# Side-chain replacements in a minibinder against a type I restriction-modification protein

The target was a bacterial type I restriction-modification system subunit M N-terminal domain-containing protein.

Target sequence: MSSLSREVQRNRLHRTIWEVANELRGAVDGWDFKSYVLGMLFYRFISENLASFIEKNESEDFSYANLTDEQAEPIRDMMVDEKGFFILPSQLFENVRARAPQDENLNETLEKVFQSIEGSSVGHASEDDLKGLFNELDVNSPRLGNTVECRNEKLRRLTQLAT

Starting binder sequence: MIFFKKKNKIEQMADLLLIFLLKKFIKDEEVKKYFIEVLKNSPPTKSSKKVKFMYKLMDEDEKKELKKIKK

Every structure and every verdict on binding below came from computation, not from experiment.

## Val31Leu + Tyr34Glu

In helix 2 of the binder, Val31 touched target His14 and Ile17, while Tyr34 lay against target Trp18 and Ala21 and hydrogen-bonded to Asn22. With leucine and glutamate in their places, predicted binding was essentially unchanged, and the starting design remained the current lead. Leu31 kept only target Ile17 and Glu34 only target Trp18, suggesting that the lost contacts contributed little.

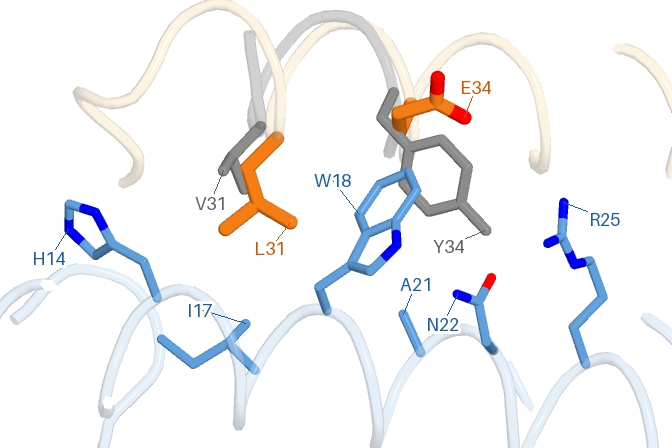
Tyr34Glu and Val31Leu near target His14, Ile17 and Trp18, with old side chains gray, new ones orange and target residues blue. Here and below, any dashes link polar atoms that lie close in one sampled model; the text counts only contacts that most of the models share.

## Leu21Ala + Ser47Phe + Phe53Gln + Leu57Met

Leu21 in helix 1 rested on target Leu41 and Phe45, and loop residue Ser47 grazed the surface. In helix 3, Phe53 sat among target Phe42, Ile46, Phe85, Leu130 and Leu133, while Leu57 met target Ile46, Asn49 and Phe85. The mutant was computed to be strongly unfavorable. Gln53 retained only target Phe42, and Ala21 only target Leu41. Added contacts from Phe47 and Met57 apparently could not repay the lost hydrophobic burial.

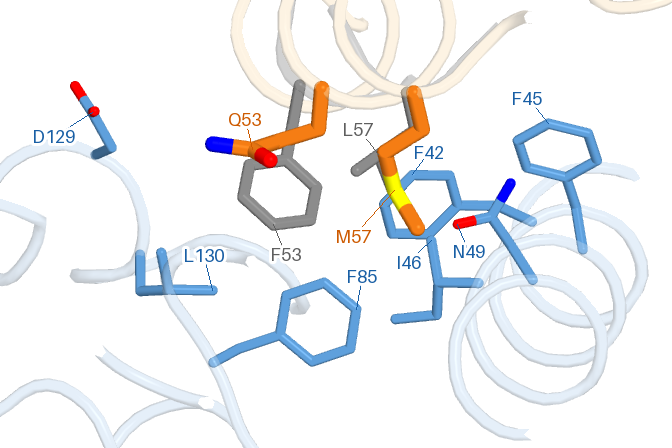
Leu57Met and Phe53Gln with target Phe42, Phe45, Ile46 and Phe85.

## Asp15Leu + Phe20Val + Pro44Tyr + Phe53Asn

In helix 1, Asp15 formed a salt bridge with target Lys34, and Phe20 leaned on target Phe45. Loop residue Pro44 skimmed target Trp31 and Lys34, and Phe53 occupied its hydrophobic pocket. Predicted binding was greatly reduced. No reliable bound structure emerged, so new contacts could not be assigned. A small polar side chain in the pocket was one plausible cause.

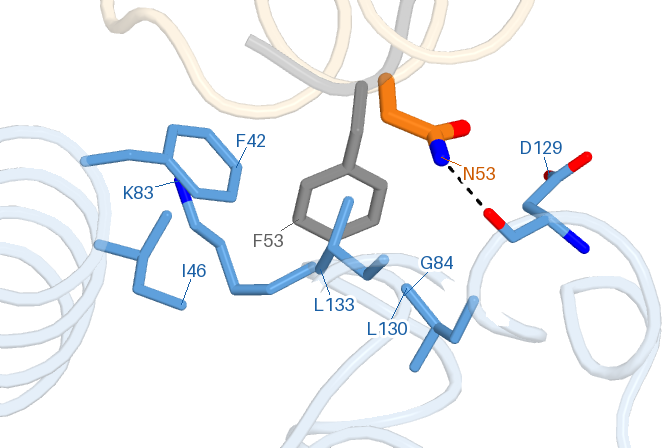
Phe53Asn with target Phe42, Ile46, Leu130 and Leu133.

## Phe25Ser + Val38Lys

Phe25, at the end of helix 1, spanned target Leu41, Arg44, Phe45, Glu48 and Ala162; Val38 in helix 2 touched target Phe33. The modelled interaction got weaker. Ser25 exchanged that broad packing for a backbone hydrogen bond to target Thr163, while Lys38 still reached target Phe33. Either the missing ring or a charge beside a nonpolar surface could have been responsible.

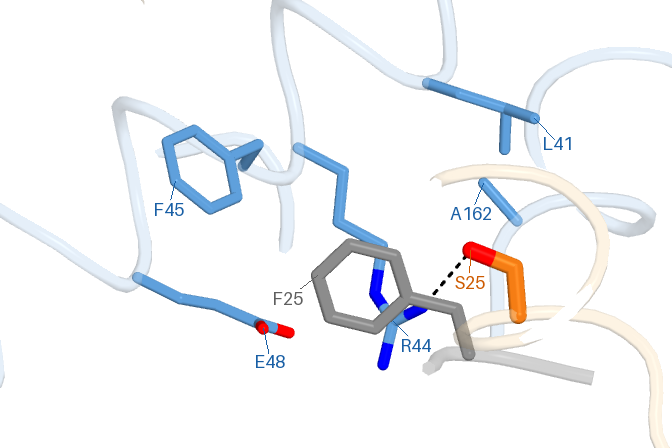
Phe25Ser with target Leu41, Arg44, Phe45 and Glu48.

## Phe25Gln + Leu39Val + Pro43Lys + Phe53Leu

Both phenylalanines were replaced again, along with Leu39 in helix 2 and Pro43 in the following loop. The latter pair made backbone hydrogen bonds to target Lys34, and Pro43 also touched target Gly30. By the score, this mutant was about level with the current lead, and it was not kept.

Leu53 held target Phe42 and Leu133, so a sizeable aliphatic group seemed an adequate substitute for the ring. Gln25 lay along target Leu41 and Arg44 and hydrogen-bonded to the former's backbone, suggesting that position 25 need not be aromatic either.

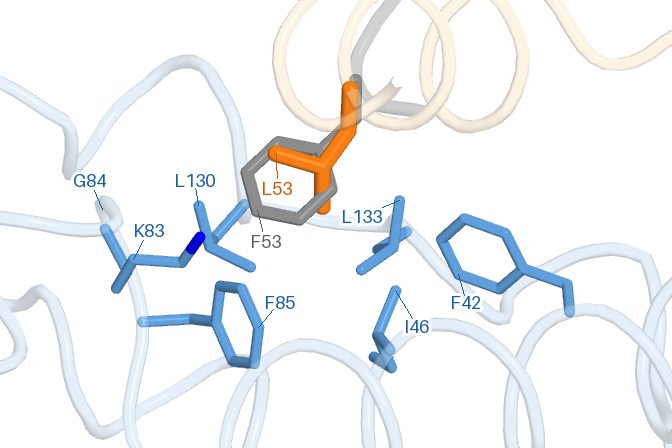
Phe53Leu with target Phe42, Ile46, Phe85 and Leu133.

## Ile26Thr + Leu57Gln

Loop residue Ile26 contacted target Leu161, and Leu57 covered target Ile46, Asn49 and Phe85. Making both polar was predicted to weaken binding. Thr26 only brushed target Ala162, while Gln57 gained hydrogen bonds to target Lys83 but left Ile46. Polar groups must shed water to pair, so the new bonds probably returned less than the nonpolar packing had provided.

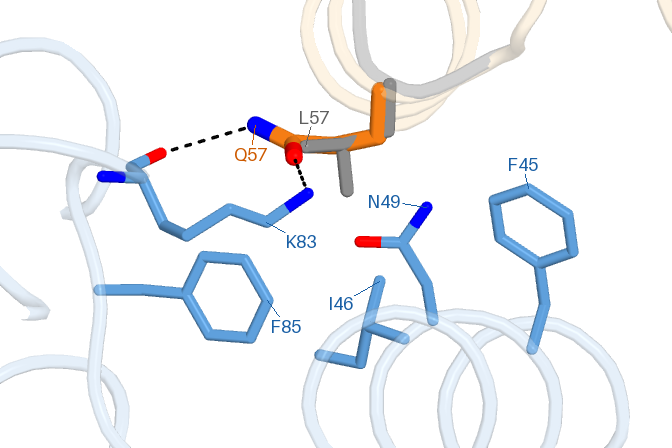
Leu57Gln with target Ile46, Asn49, Lys83 and Phe85.

## Val31Leu + Thr45Ile

Val31 lay against target His14 and Ile17, and loop residue Thr45 made glancing contact with target Trp31, Lys34 and Leu38. Enlarging both was computed to be roughly neutral, and neither change was retained. Leu31 met target Ile17 and Trp18, and Ile45 settled onto target Lys34 and Leu38. Losses elsewhere, including that of binder Phe35 against target Ile17, may have offset any gain.

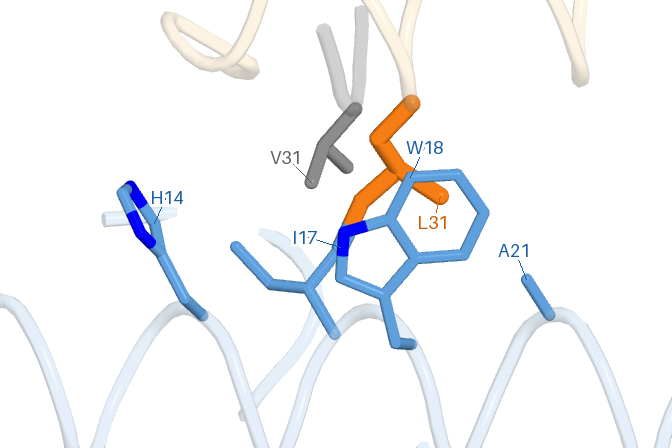
Val31Leu with target His14, Ile17, Trp18 and Ala21.

## Leu22Met + Lys27Thr + Leu39Tyr + Lys49Tyr

Leu22 in helix 1 touched target Leu41, loop residue Lys27 grazed target Thr163, and Leu39 met target Lys34. Lys49 in helix 3 hydrogen-bonded to the target backbone at Asp128 and Lys131. This combination was inferior by the score. Tyr49 lost those bonds and Met22 scarcely reached target Leu41. These losses likely outweighed the new bond from Thr27 to target Thr163 and the contact of Tyr39 with target Phe33.

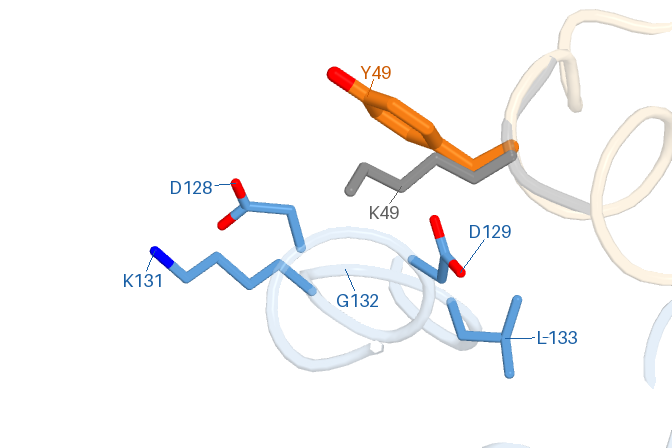
Lys49Tyr with target Asp128, Lys131 and Leu133.

## Asp28Glu + Met54Arg + Leu57Phe + Glu62Met

Loop residue Asp28 sat at the edge of target His14. Met54 in helix 3 lay on target Phe42 and Phe45, Leu57 on the neighboring patch, and Glu62 in helix 4 on target Phe45. The modelled interaction became far weaker, with no trustworthy arrangement of the complex to inspect. Burying arginine's charge or crowding position 57 were possible explanations.

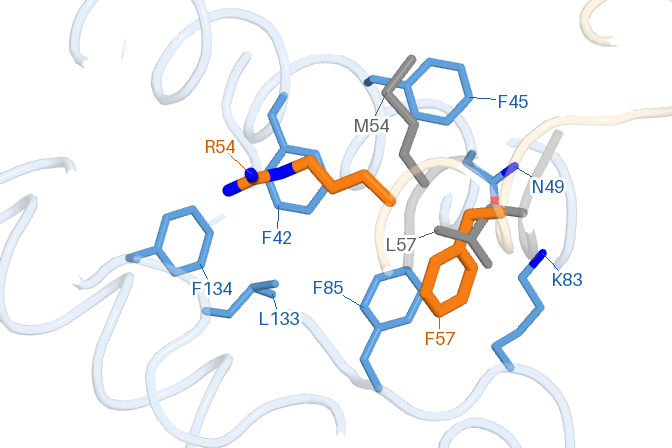
Leu57Phe and Met54Arg laid onto the earlier design's pose, near target Phe42, Phe45, Asn49 and Phe85.

## Glu30Tyr + Pro44Ala

Glu30 in helix 2 lightly touched target His14, as Pro44 did target Trp31 and Lys34. Predicted binding stayed about the same, and the current lead stood. Tyr30 found no lasting partner and Ala44 remained marginal, as expected of positions on the rim of an interface.

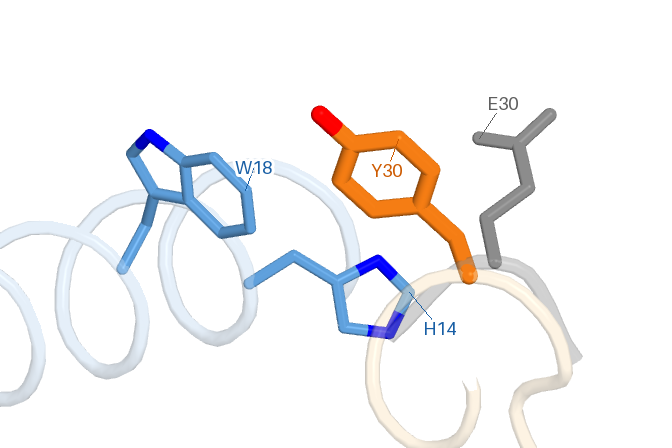
Glu30Tyr with target His14 and Trp18.

## Leu22Ile + Phe53Ala

Leu22 rested on target Leu41, and Phe53 filled the pocket around target Phe42 and Leu133. Their replacement reduced predicted binding. Ile22 drew back from its partner, and Ala53 reached only target Phe42. A methyl group probably left the pocket underfilled where leucine had sufficed, although branching at position 22 may have contributed.

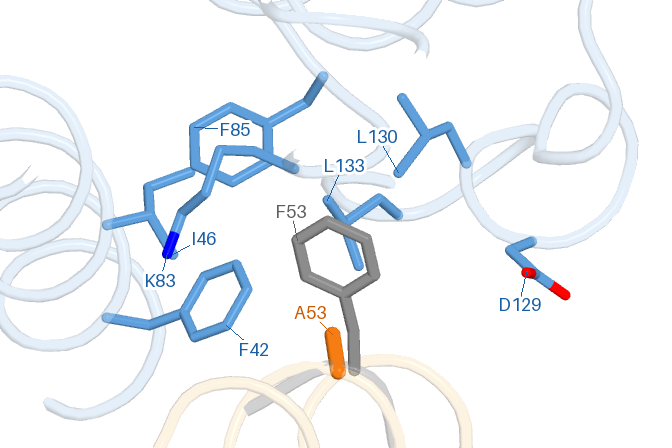
Phe53Ala with target Phe42, Ile46, Phe85, Leu130 and Leu133.

## Leu21Phe + Pro43Asp

Leu21 contacted target Leu41 and Phe45, while Pro43 touched target Gly30 and bonded through its backbone to target Lys34. The pair was predicted to weaken binding severely. Phe21 actually added target Leu38 and Phe42 to its partners, whereas Asp43 kept only a faint contact with target Lys34. The ring may have crowded the interface, or aspartate may have disturbed the loop; the contacts did not settle which.

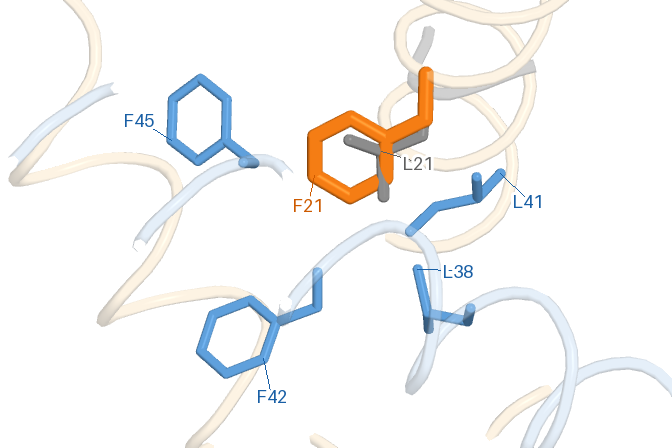
Leu21Phe with target Leu38, Leu41, Phe42 and Phe45.

## Val38Ala + Met58Ile

Val38 leaned on target Phe33, and Met58, in the loop after helix 3, skimmed target Phe45. The change was computed to be unfavorable. Ile58 packed more closely on target Phe45, but Ala38 lost target Phe33. Trimming the valine was a plausible cause, though the contacts alone gave no firm explanation.

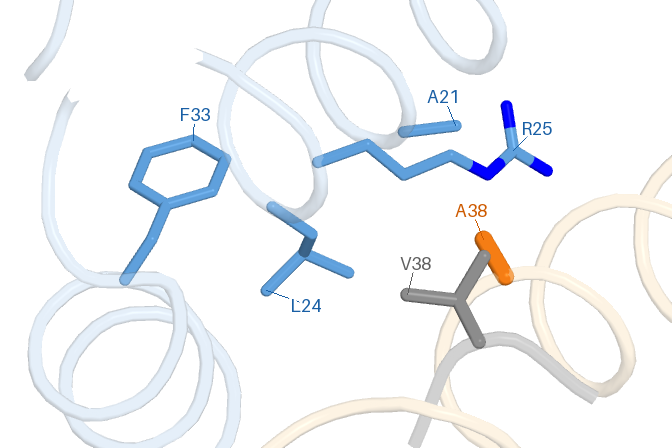
Val38Ala with target Ala21, Leu24, Arg25 and Phe33.

## Leu18Ile + Glu30Thr + Val31Pro + Leu39Phe

Leu18 in helix 1 touched target Lys34, Val37 and Leu38. Glu30 and Val31 faced target His14, and Leu39 met target Lys34. The modelled interaction was about as strong as before, and the mutant was set aside. Ile18 kept only target Leu38, perhaps balanced by Phe39 reaching target Val37, while Thr30 and Pro31 both touched target His14. Binder Val38 lost target Phe33 here too, so that contact appeared dispensable.

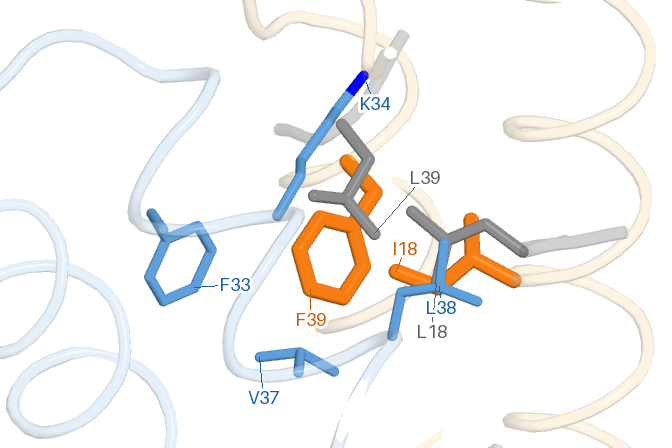
Leu39Phe and Leu18Ile with target Phe33, Lys34, Val37 and Leu38.

## Leu39Val + Lys46Phe

Leu39 packed against target Lys34 and hydrogen-bonded to it through the backbone, and loop residue Lys46 lay on target Trp31. Predicted binding was improved, and this mutant became the current lead, carrying both replacements forward.

Phe46 engaged target Phe42, which binder Leu21 now reached as well. Val39 kept its packing but lost the hydrogen bond. Since Leu39Val had appeared earlier in a neutral mutant, extension of the hydrophobic cluster by Phe46 was an attractive explanation, but neither replacement was tested alone.

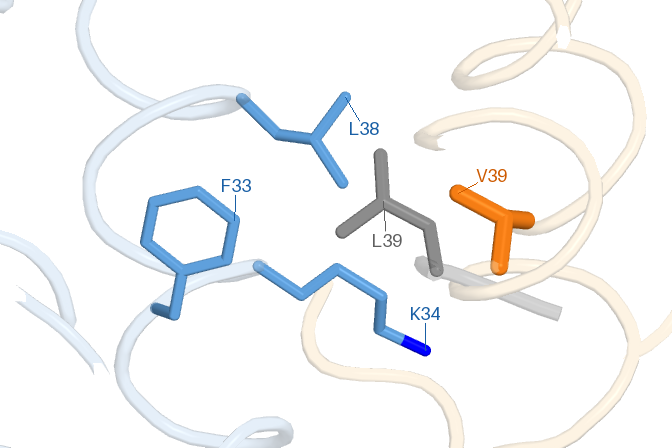
Leu39Val with target Phe33, Lys34 and Leu38.

## Val38Leu + Ser42Ala + Phe53Glu + Glu62Asp

In the new lead, Val38 touched target Lys34 and loop residue Ser42 hydrogen-bonded to it. Phe53 still occupied its pocket, and Glu62 lay on target Phe45. The mutant was far inferior by the score. Glu53 lost the hydrophobic contacts and sat close to target Asp129, pairing like charges. Repulsion and a vacated pocket probably overwhelmed the new contacts of Leu38 with target Arg25 and Phe33, and of Asp62 with target Asn49.

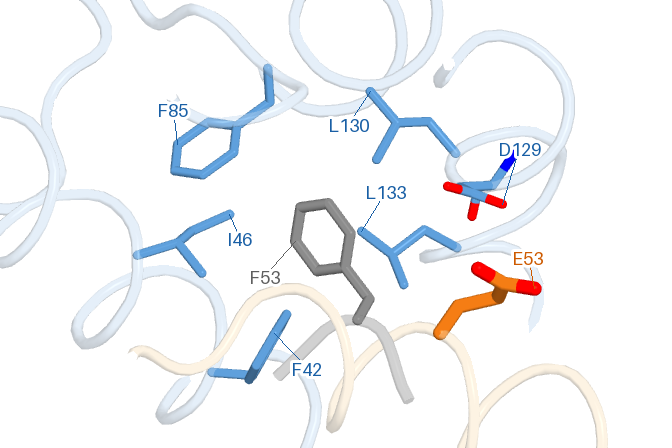
Phe53Glu with target Phe42, Phe85, Asp129 and Leu133.

## Leu18Ala + Glu30Gln + Thr45Val + Lys50Gln

Leu18 touched target Leu38, Glu30 hydrogen-bonded to target His14, and Thr45 rested on target Trp31, Lys34 and Ser35. Lys50 in helix 3 contacted target Phe42 and Leu133 and formed a salt bridge with target Glu136. These replacements were predicted to strengthen binding, and all four entered the current lead.

Val45 now met target Lys34, Ser35 and Leu38, and Ala18 still reached target Leu38. Gln50 gave up the salt bridge but kept target Phe42 and a hydrogen bond to the backbone of target Leu133, while Gln30 left target His14. Binder Phe53 gained target Ile46, and binder Leu57 gained target Phe45. Together, the changes may have seated the nonpolar surfaces more closely.

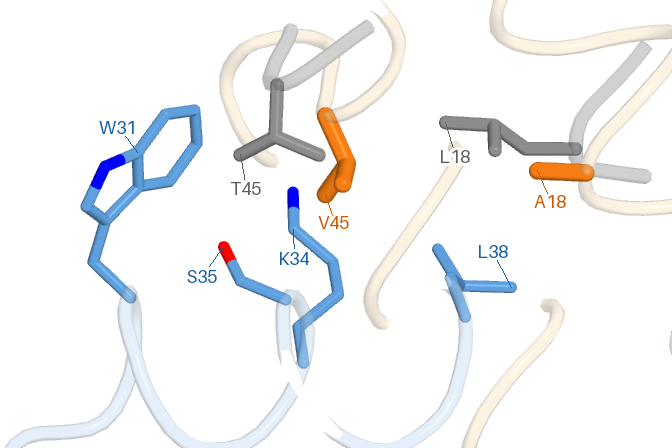
Thr45Val and Leu18Ala with target Trp31, Lys34, Ser35 and Leu38.

## Val38Gln + Asn41Trp + Pro43Met + Glu62Val

Val38 touched target Lys34, and Pro43 lay on target Trp31 while bonding through its backbone to target Lys34. Glu62 met target Phe45, and Asn41 in helix 2 had no consistent partner. The modelled interaction weakened, so the current lead was kept. Gln38 only grazed target Lys34, and Trp41, Met43 and Val62 made no persistent contact. The mutant seemed to surrender packing that gains elsewhere did not replace.

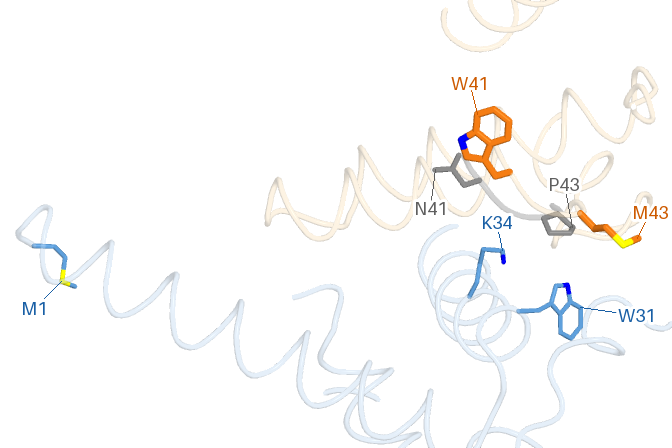
Pro43Met and Asn41Trp with target Met1, Trp31 and Lys34.

## The final design and what the target wants

The best design carried Leu18Ala + Glu30Gln + Leu39Val + Thr45Val + Lys46Phe + Lys50Gln. Its predicted binding was improved over the start, and its interface was modelled with confidence.

Final binder sequence: MIFFKKKNKIEQMADLLAIFLLKKFIKDEQVKKYFIEVVKNSPPVFSSKQVKFMYKLMDEDEKKELKKIKK

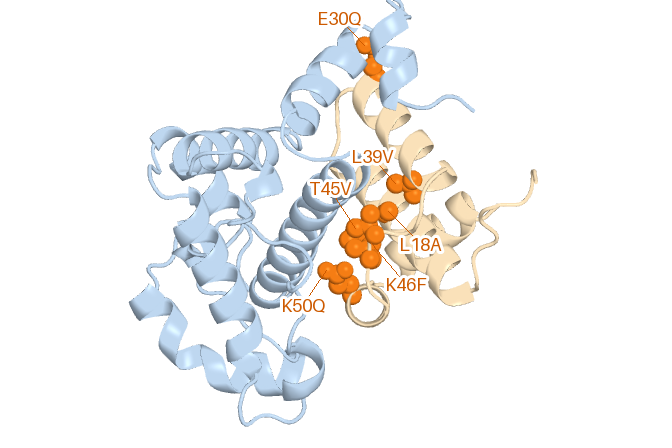
The whole final complex, with the target pale blue, the binder pale orange and side chains that differ from the start as orange spheres.

The predictions favored a binder that covered the nonpolar face formed by target Leu38, Leu41, Phe42, Phe45 and Ile46. Binder Leu21, Leu22, Phe25, Phe53, Met54 and Leu57 carried this interface, joined by Val45 and Phe46 from the loop. Because replacements always came in groups, each preference is an inference. The clearest was for a large hydrophobic side chain at position 53: phenylalanine or leucine served, whereas alanine, amides and glutamate appeared only in inferior mutants. Leucine was favored at 21, 22 and 57, and methionine at 54, while position 25 accepted phenylalanine or glutamine.

Around this core, the predictions favored keeping binder Lys49 for its bonds to the target backbone, Val38 beside target Lys34, and Glu62 against target Phe45. Binder positions 18, 30 and 31 tolerated varied side chains, and position 50 did not need its charge. The changes to avoid were shrinking the core side chains, placing charge in the hydrophobic patch, especially an acid near target Asp129, and adding bulk merely to make more contacts.